# Mutations in a minibinder against a Vulcanimicrobiota acyltransferase domain

The target was a phospholipid/glycerol acyltransferase domain-containing protein from a Vulcanimicrobiota bacterium.

Target sequence: MSWQRAQRVAGFEACFALYLRWLMRRSFARVIVRCESAFPDAGYVAAPNHHSWWDGFLALSIHRAYAPKRPFNLMMDDEQLRRFPFFRMGGAFSVDASSVRAAYDAIAYGARCAREGAGLWIFPDGVLRPPLCAPNFTSGFVHAARAAEVPILPVAMRYLFLGEQKPTAIAAIGAPSDPHSRSAVRTVRERVTELLASIDGDLREARIDERYREVVRGSAGIDEIVAACSAPLRPRR

Starting binder sequence: MKTLKFKLSDGTKVALSADDIYFDPEYHFYLFFLTYEKLKEEGYSTDEIKEFFEEPSEDDDEEDFEEYLFSFASRFVS

Predicted complex (target, then binder):
């Protein structure tokens, strides 16, 4: 096969989640999330914007904050999953966009996972896009959600420096979308765009603390250390 | 400096140094995987392994945690 299935191991998942929390605390000032409506109490397909090496880890962090008892599945580029084959133990599976049949089979596999109650994460504008072709990946999340009969969650993700040494990872999760709507791909893309703009508006209006849940609080950065050293006299090594 | 050498389940050979960990966070995932697999091989329970990966207390130096993981894993790699 030119793609790889997940091979979940619950002990691995639990241990990796602790390690990931440490890594996120080291890497970000904060990881903050807003959810527009009640998170689904069922399987779902999340469709975030494409932007970062961190995207899959942010996806897992969101899933564990809102649906910790559900399996997590992530569709990855096959080459990337071959570099880190142990991510299959945490629910990653791959897609090979160079083969239409392999891509269909990977999407059908993800749909079965979601039908069985998993949160399935698919990045619609992945790096798998051929330069001159329409993106097949853009429709794959809709096909998966339709086959699974689960809602689509539009997700906006941003990584911004907000006056601290380390960046803040920010996500906004939209209300569930019906996968059977006639223009589902366009509707979800427009929702993600609206959610991105709403994050920007929340920042402009200083509403982050009132609207966002802190999923991870980062470790101290250099600017926090400098502020502590400028306060009266409690330096620490 | 010590170099950790190991083989992934697909036969891929990997070698890690302290510099690899310091400058490339992707190598942290190999270090995590090696540590997890070795603890399972030595017969530790999932709960015992989780305790190993629990975050340091506020009194611990977080930068030393990476070196601790590397040093610990090196004891299990031949």

All structures and binding effects were predicted computationally, and none was measured.

## Step 1: p.Phe32Trp, p.Phe53Ile and p.Glu66Ile

The binder mutations p.Phe32Trp, p.Phe53Ile and p.Glu66Ile were together computed to be unfavorable, leaving the starting design as the current lead. Binder Phe32 had nestled among target Phe12, Cys15, Phe16 and Tyr19. Binder Phe53 had touched target Cys15, and binder Glu66 had formed a salt bridge with target Arg26. Tryptophan may have been too bulky, and isoleucine cannot pair charges, but no reliable binding geometry emerged.

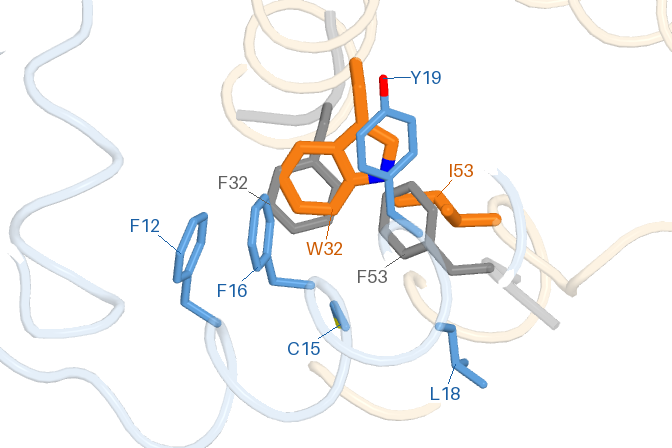
Binder p.Phe32Trp and p.Phe53Ile (old side chains gray, new orange) with target Phe12, Cys15, Phe16 and Tyr19 (blue). The close-ups each come from a single predicted structure, whose polar contacts are dashed; the text counts only contacts that most of the models share.

## Step 2: p.Tyr30Met and p.Phe32Tyr

With p.Tyr30Met and p.Phe32Tyr, predicted affinity fell, and both were discarded. Binder Tyr30 had rested against target Phe84 and Phe86 and hydrogen-bonded to the backbone of target Arg83. Methionine lacks both ring and hydroxyl, while tyrosine at position 32 brought a polar group to a largely nonpolar site. Either could have mattered, and the variant's placement was uncertain.

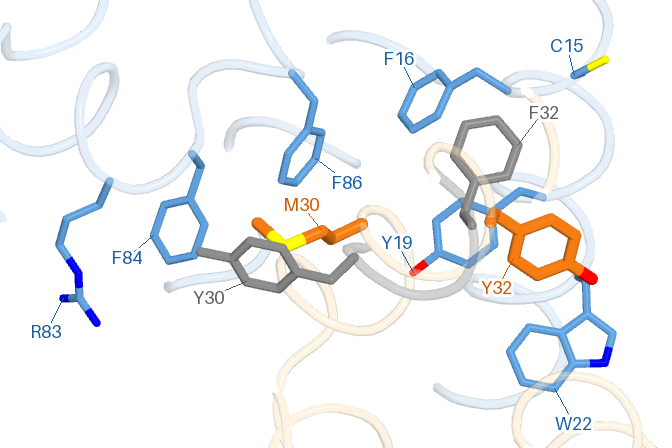
Binder p.Phe32Tyr and p.Tyr30Met with target Phe16, Tyr19, Arg83, Phe84 and Phe86.

## Step 3: p.Glu26Trp, p.Tyr36Met and p.Ile49Tyr

The calculation disfavored the combination of p.Glu26Trp, p.Tyr36Met and p.Ile49Tyr, so the current lead stood. Binder Glu26 had paired with target Arg83 and hydrogen-bonded to target Trp53, while binder Tyr36 and Ile49 both met target Cys15. Lost charge or disturbed packing were plausible causes, although no dependable complex was available to inspect.

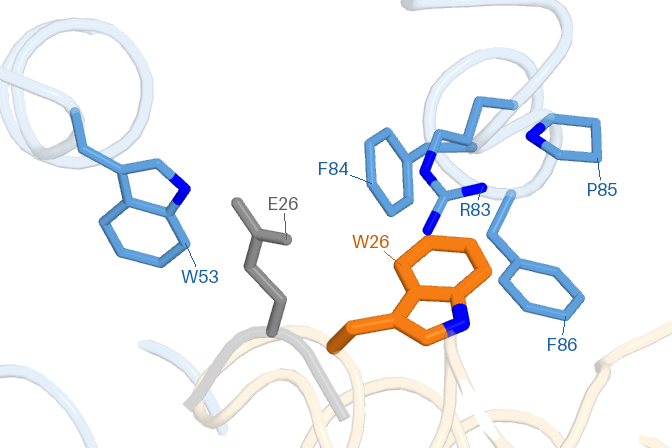
Binder p.Glu26Trp with target Trp53, Arg83 and Phe84.

## Step 4: p.Asp10Asn

Predicted affinity rose with p.Asp10Asn, which entered the current lead. In a binder loop, Asp10 had only grazed target Pro85. Asparagine settled against that proline and hydrogen-bonded to the backbone of target Arg82. Unlike a carboxylate, its amide can donate a hydrogen bond, which probably explained the gain.

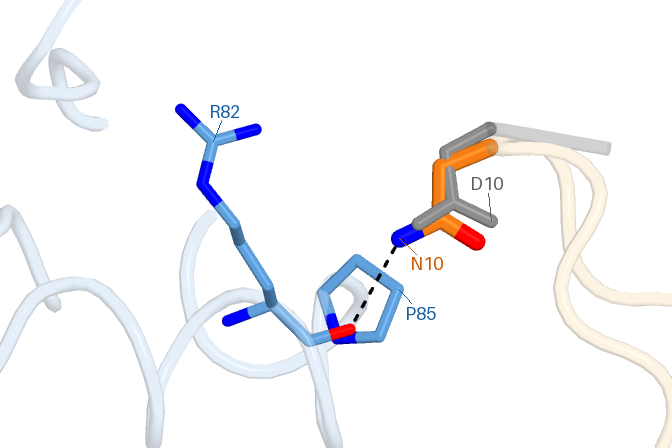
Binder p.Asp10Asn with target Arg82 and Pro85.

## Step 5: p.Tyr36Lys and p.Ile49Val

Together, p.Tyr36Lys and p.Ile49Val were computed to be strongly unfavorable and were dropped. Binder Tyr36 had covered target Phe12 and Cys15, with binder Ile49 also reaching that cysteine. The variant could not be placed reliably, but adding a charge and shortening a hydrophobic side chain presumably suited this nonpolar patch poorly.

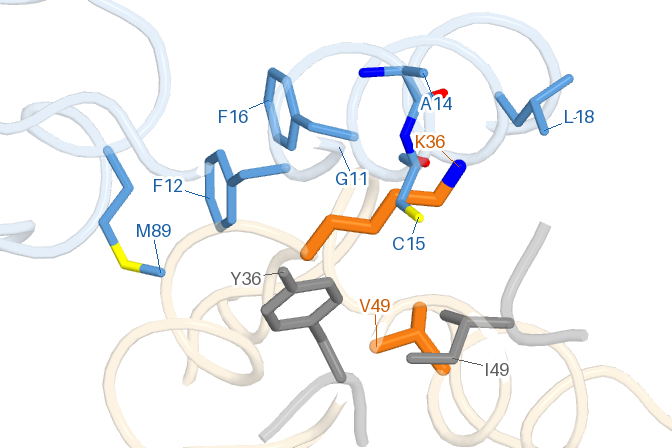
Binder p.Tyr36Lys and p.Ile49Val, overlaid on the earlier pose, with target Phe12 and Cys15.

## Step 6: p.Phe32Tyr, p.Phe53Leu and p.Glu66Arg

On introducing p.Phe32Tyr, p.Phe53Leu and p.Glu66Arg, predicted affinity fell steeply, and none was kept. Binder Phe32 and Phe53 had both contacted target Tyr19, and binder Glu66 had paired with target Arg26. The charge reversal may have turned attraction into repulsion, but it was not separated from the aromatic changes, and the modelled arrangement was unreliable.

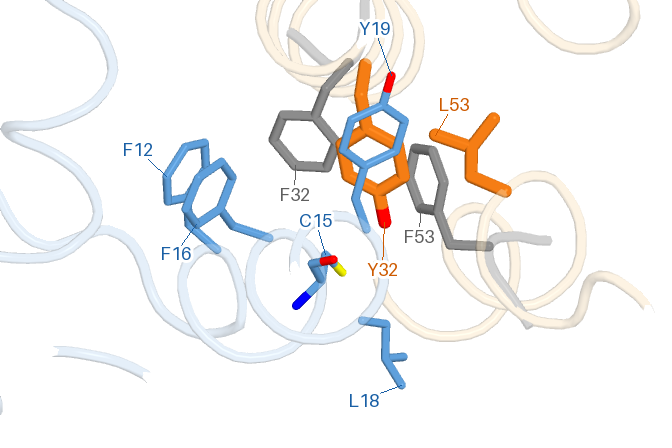
Binder p.Phe32Tyr and p.Phe53Leu, overlaid on the earlier pose, with target Phe12, Cys15, Leu18 and Tyr19.

## Step 7: p.Glu51Ala and p.Phe65Tyr

The pair p.Glu51Ala and p.Phe65Tyr was disfavored by the calculation and set aside. Binder position 51 made no consistent target contact in either form, and binder Tyr65 lay against target Trp22 as phenylalanine had. The binder shifted and its Pro25 left target Trp53, but the contacts offered no clear explanation.

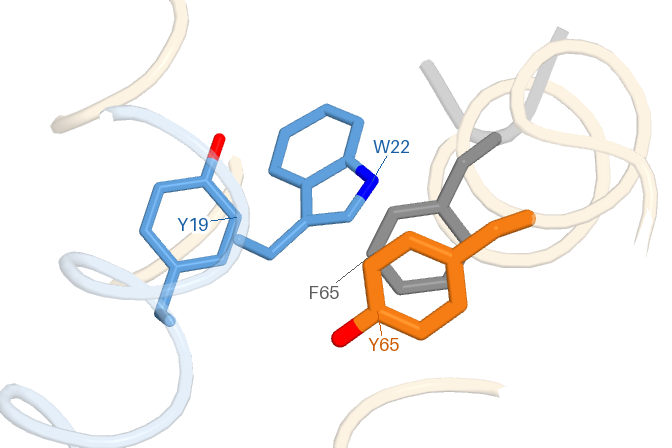
Binder p.Phe65Tyr with target Tyr19 and Trp22.

## Step 8: p.Asn10His and p.Asp64Glu

Combining p.Asn10His with p.Asp64Glu was computed to be highly unfavorable, and the current lead was retained. Binder Asp64 had no stable partner on the target, whereas binder Asn10 had bonded to the backbone of target Arg82. The larger histidine may have failed to reproduce that bond, though neither a trustworthy structure nor a single mutant tested this.

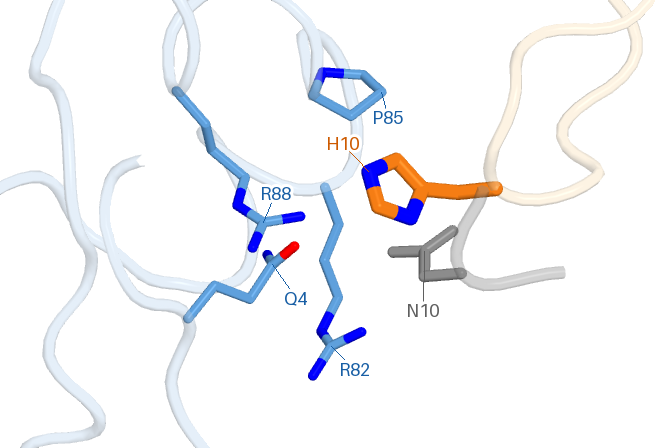
Binder p.Asn10His with target Gln4, Arg82, Pro85 and Arg88.

## Step 9: p.Ser9Pro, p.Glu26Asp and p.Leu69Met

The set p.Ser9Pro, p.Glu26Asp and p.Leu69Met was computed to be favorable and was carried forward. Unlike serine, binder Pro9 leaned on target Pro85 and Phe86. Binder Asp26 kept the salt bridge to target Arg83 and hydrogen-bonded to target Trp53. Binder Met69 reached target Tyr19, which leucine had scarcely brushed. Added nonpolar contact may have helped, but the binder also moved, and no mutation could be credited alone.

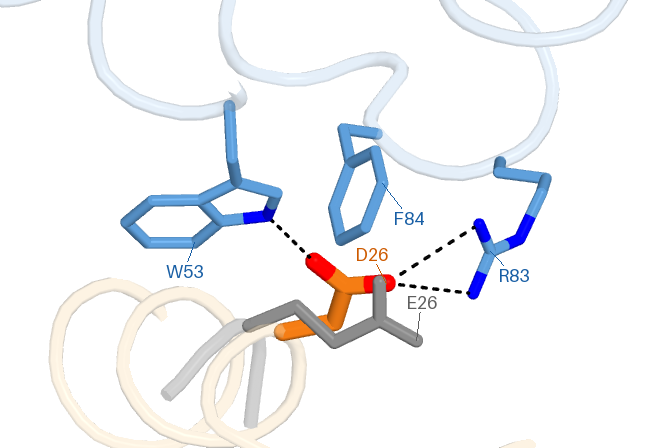
Binder p.Glu26Asp with target Trp53, Arg83 and Phe84.

## Step 10: p.Tyr36Asp

With p.Tyr36Asp, predicted affinity fell sharply, so tyrosine stayed. Its ring had lain over target Phe12 and Cys15, and the variant found no well-defined position. As with lysine in step 5, the result suggested that a charged side chain was a poor substitute for a broad ring here.

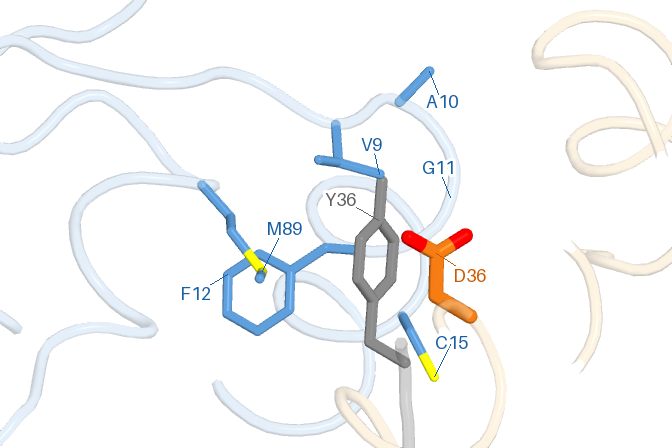
Binder p.Tyr36Asp with target Gly11, Phe12, Cys15 and Met89.

## Step 11: p.Thr46Asp

The mutation p.Thr46Asp left predicted affinity about the same and was not adopted. Aspartate gave up threonine's contact with target Gly11, and binder Lys50 lost touch with target Ala14. These contacts apparently contributed little.

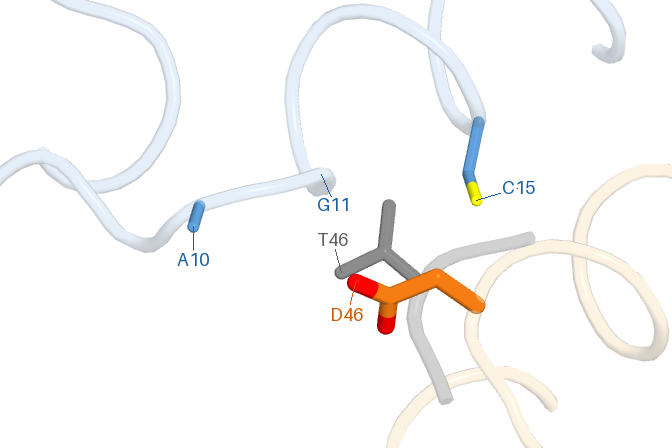
Binder p.Thr46Asp with target Ala10, Gly11 and Cys15.

## Step 12: p.His28Gln and p.Lys50Ile

The calculation favored p.His28Gln with p.Lys50Ile, and both joined the current lead. Binder Gln28 retained a hydrogen bond to target Tyr19 and added contact with target Leu23. Binder Lys50 had lain against target Ala14 and Leu18, a nonpolar surface likely to suit isoleucine, although Ile50 touched only the alanine here. Binder Tyr36 also regained a hydrogen bond to the backbone of target Phe12. Each mutation's share remained unresolved.

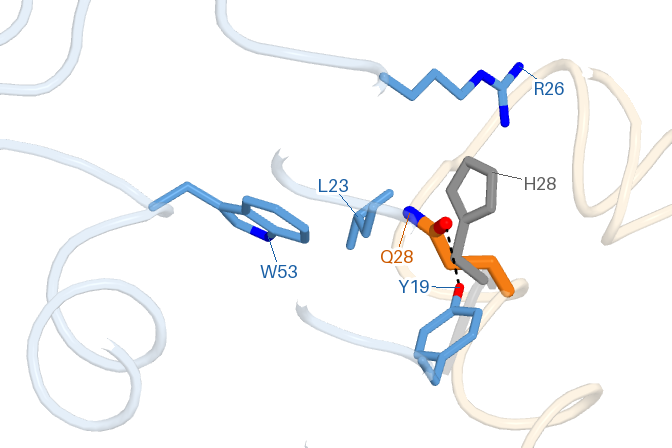
Binder p.His28Gln with target Tyr19, Leu23, Arg26 and Trp53.

## Step 13: p.Phe32Leu

Alone, p.Phe32Leu was strongly disfavored by the calculation and was rejected. The binder's ring had fitted among target Phe12, Cys15, Phe16 and Tyr19. Leucine yielded no convincing complex despite being hydrophobic, suggesting that this aromatic cluster needed phenylalanine's size and flat shape.

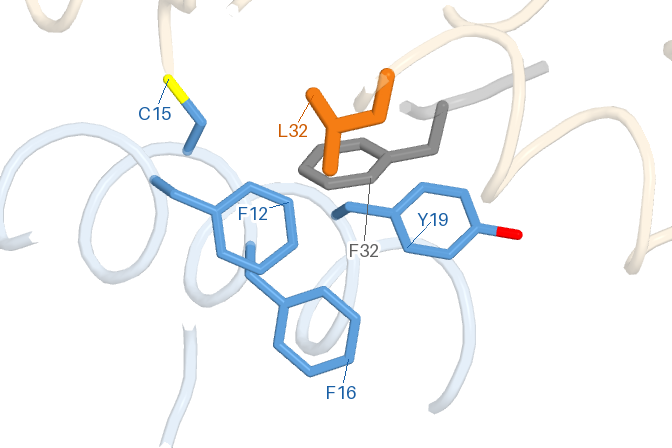
Binder p.Phe32Leu with target Phe12, Cys15, Phe16 and Tyr19.

## Step 14: p.Ile21Val

The mutation p.Ile21Val was computed to be roughly neutral, and isoleucine was kept. Neither side chain consistently reached the target. Hydrogen bonds from binder Asp26 to target Trp53 and from binder Gln28 to target Tyr19 disappeared, suggesting that they were not decisive.

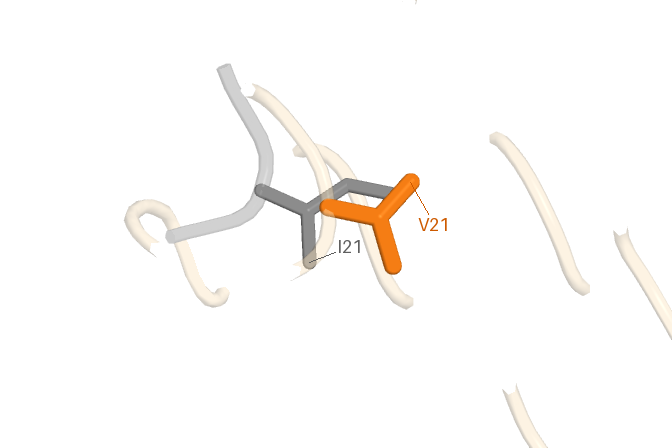
Binder p.Ile21Val, with no target residue near enough to draw.

## Step 15: p.Glu37Asp

With p.Glu37Asp, predicted affinity rose, and the variant became the current lead. Glutamate had only skimmed target Met89, and aspartate made no lasting contact, so direct interactions did not explain the gain. The effect may have been indirect, since binder Phe33 now touched target Met89 and binder Ser57 rested against target Arg21.

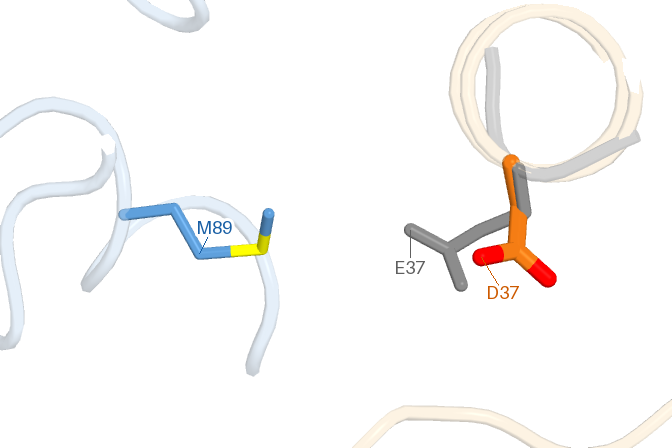
Binder p.Glu37Asp with target Met89.

## Step 16: p.Phe33Tyr, p.Thr46Asp and p.Phe65Tyr

Jointly, p.Phe33Tyr, p.Thr46Asp and p.Phe65Tyr were computed to be unfavorable and were not retained. Binder Tyr33 kept target Phe86 but lost Met89, binder Tyr65 added target Tyr19, and binder Ser57 parted from target Arg21. Because p.Thr46Asp had been about neutral earlier, the added hydroxyls were likelier causes, though neither was isolated.

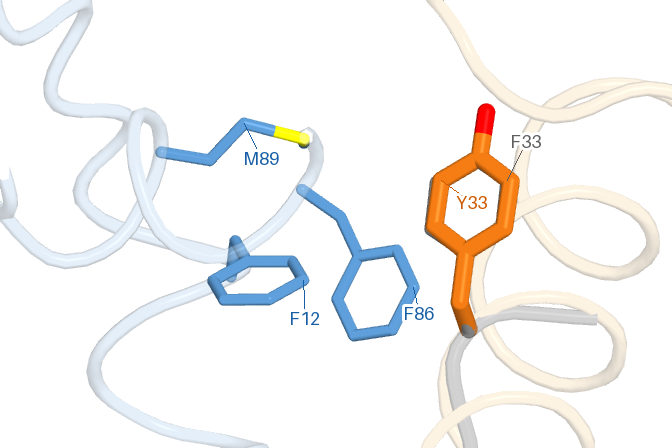
Binder p.Phe33Tyr with target Phe12, Phe86 and Met89.

## The resulting design

The best design came from step 15 and carried p.Ser9Pro, p.Asp10Asn, p.Glu26Asp, p.His28Gln, p.Glu37Asp, p.Lys50Ile and p.Leu69Met. Its predicted affinity was far above the starting design's, and its interface was modelled with confidence.

Final binder sequence: MKTLKFKLPNGTKVALSADDIYFDPDYQFYLFFLTYDKLKEEGYSTDEIIEFFEEPSEDDDEEDFEEYMFSFASRFVS

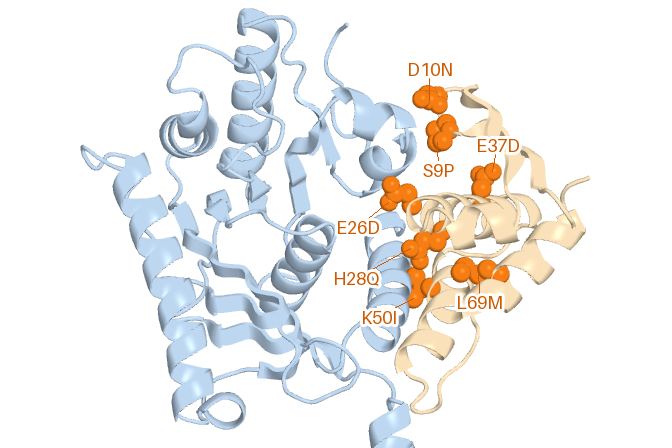
The final complex, with the target pale blue, the binder pale orange and mutated side chains as orange spheres.

## What the predictions favored

The predictions favored an aromatic face on the binder's second helix, with Phe29, Tyr30, Phe32, Phe33 and Tyr36 covering the target's hydrophobic surface around Phe12, Cys15, Phe16, Tyr19 and Phe86. Single mutations supported phenylalanine at binder position 32 and tyrosine at 36. Binder Phe29 made broad contact but was never varied.

Around this core, the calculation favored a neutral hydrogen-bond donor, asparagine, at binder position 10 and the shorter acid at 37. Nonpolar residues at 9, 50 and 69, aspartate at 26 and glutamine at 28 were favored in combinations only, never having been tested alone.

The predictions argued most clearly against replacing binder Phe32 or putting a charge at position 36. More tentatively, they disfavored tyrosine at binder positions 33 and 65 and the replacement of binder Tyr30, Ile49, Phe53 or Glu66.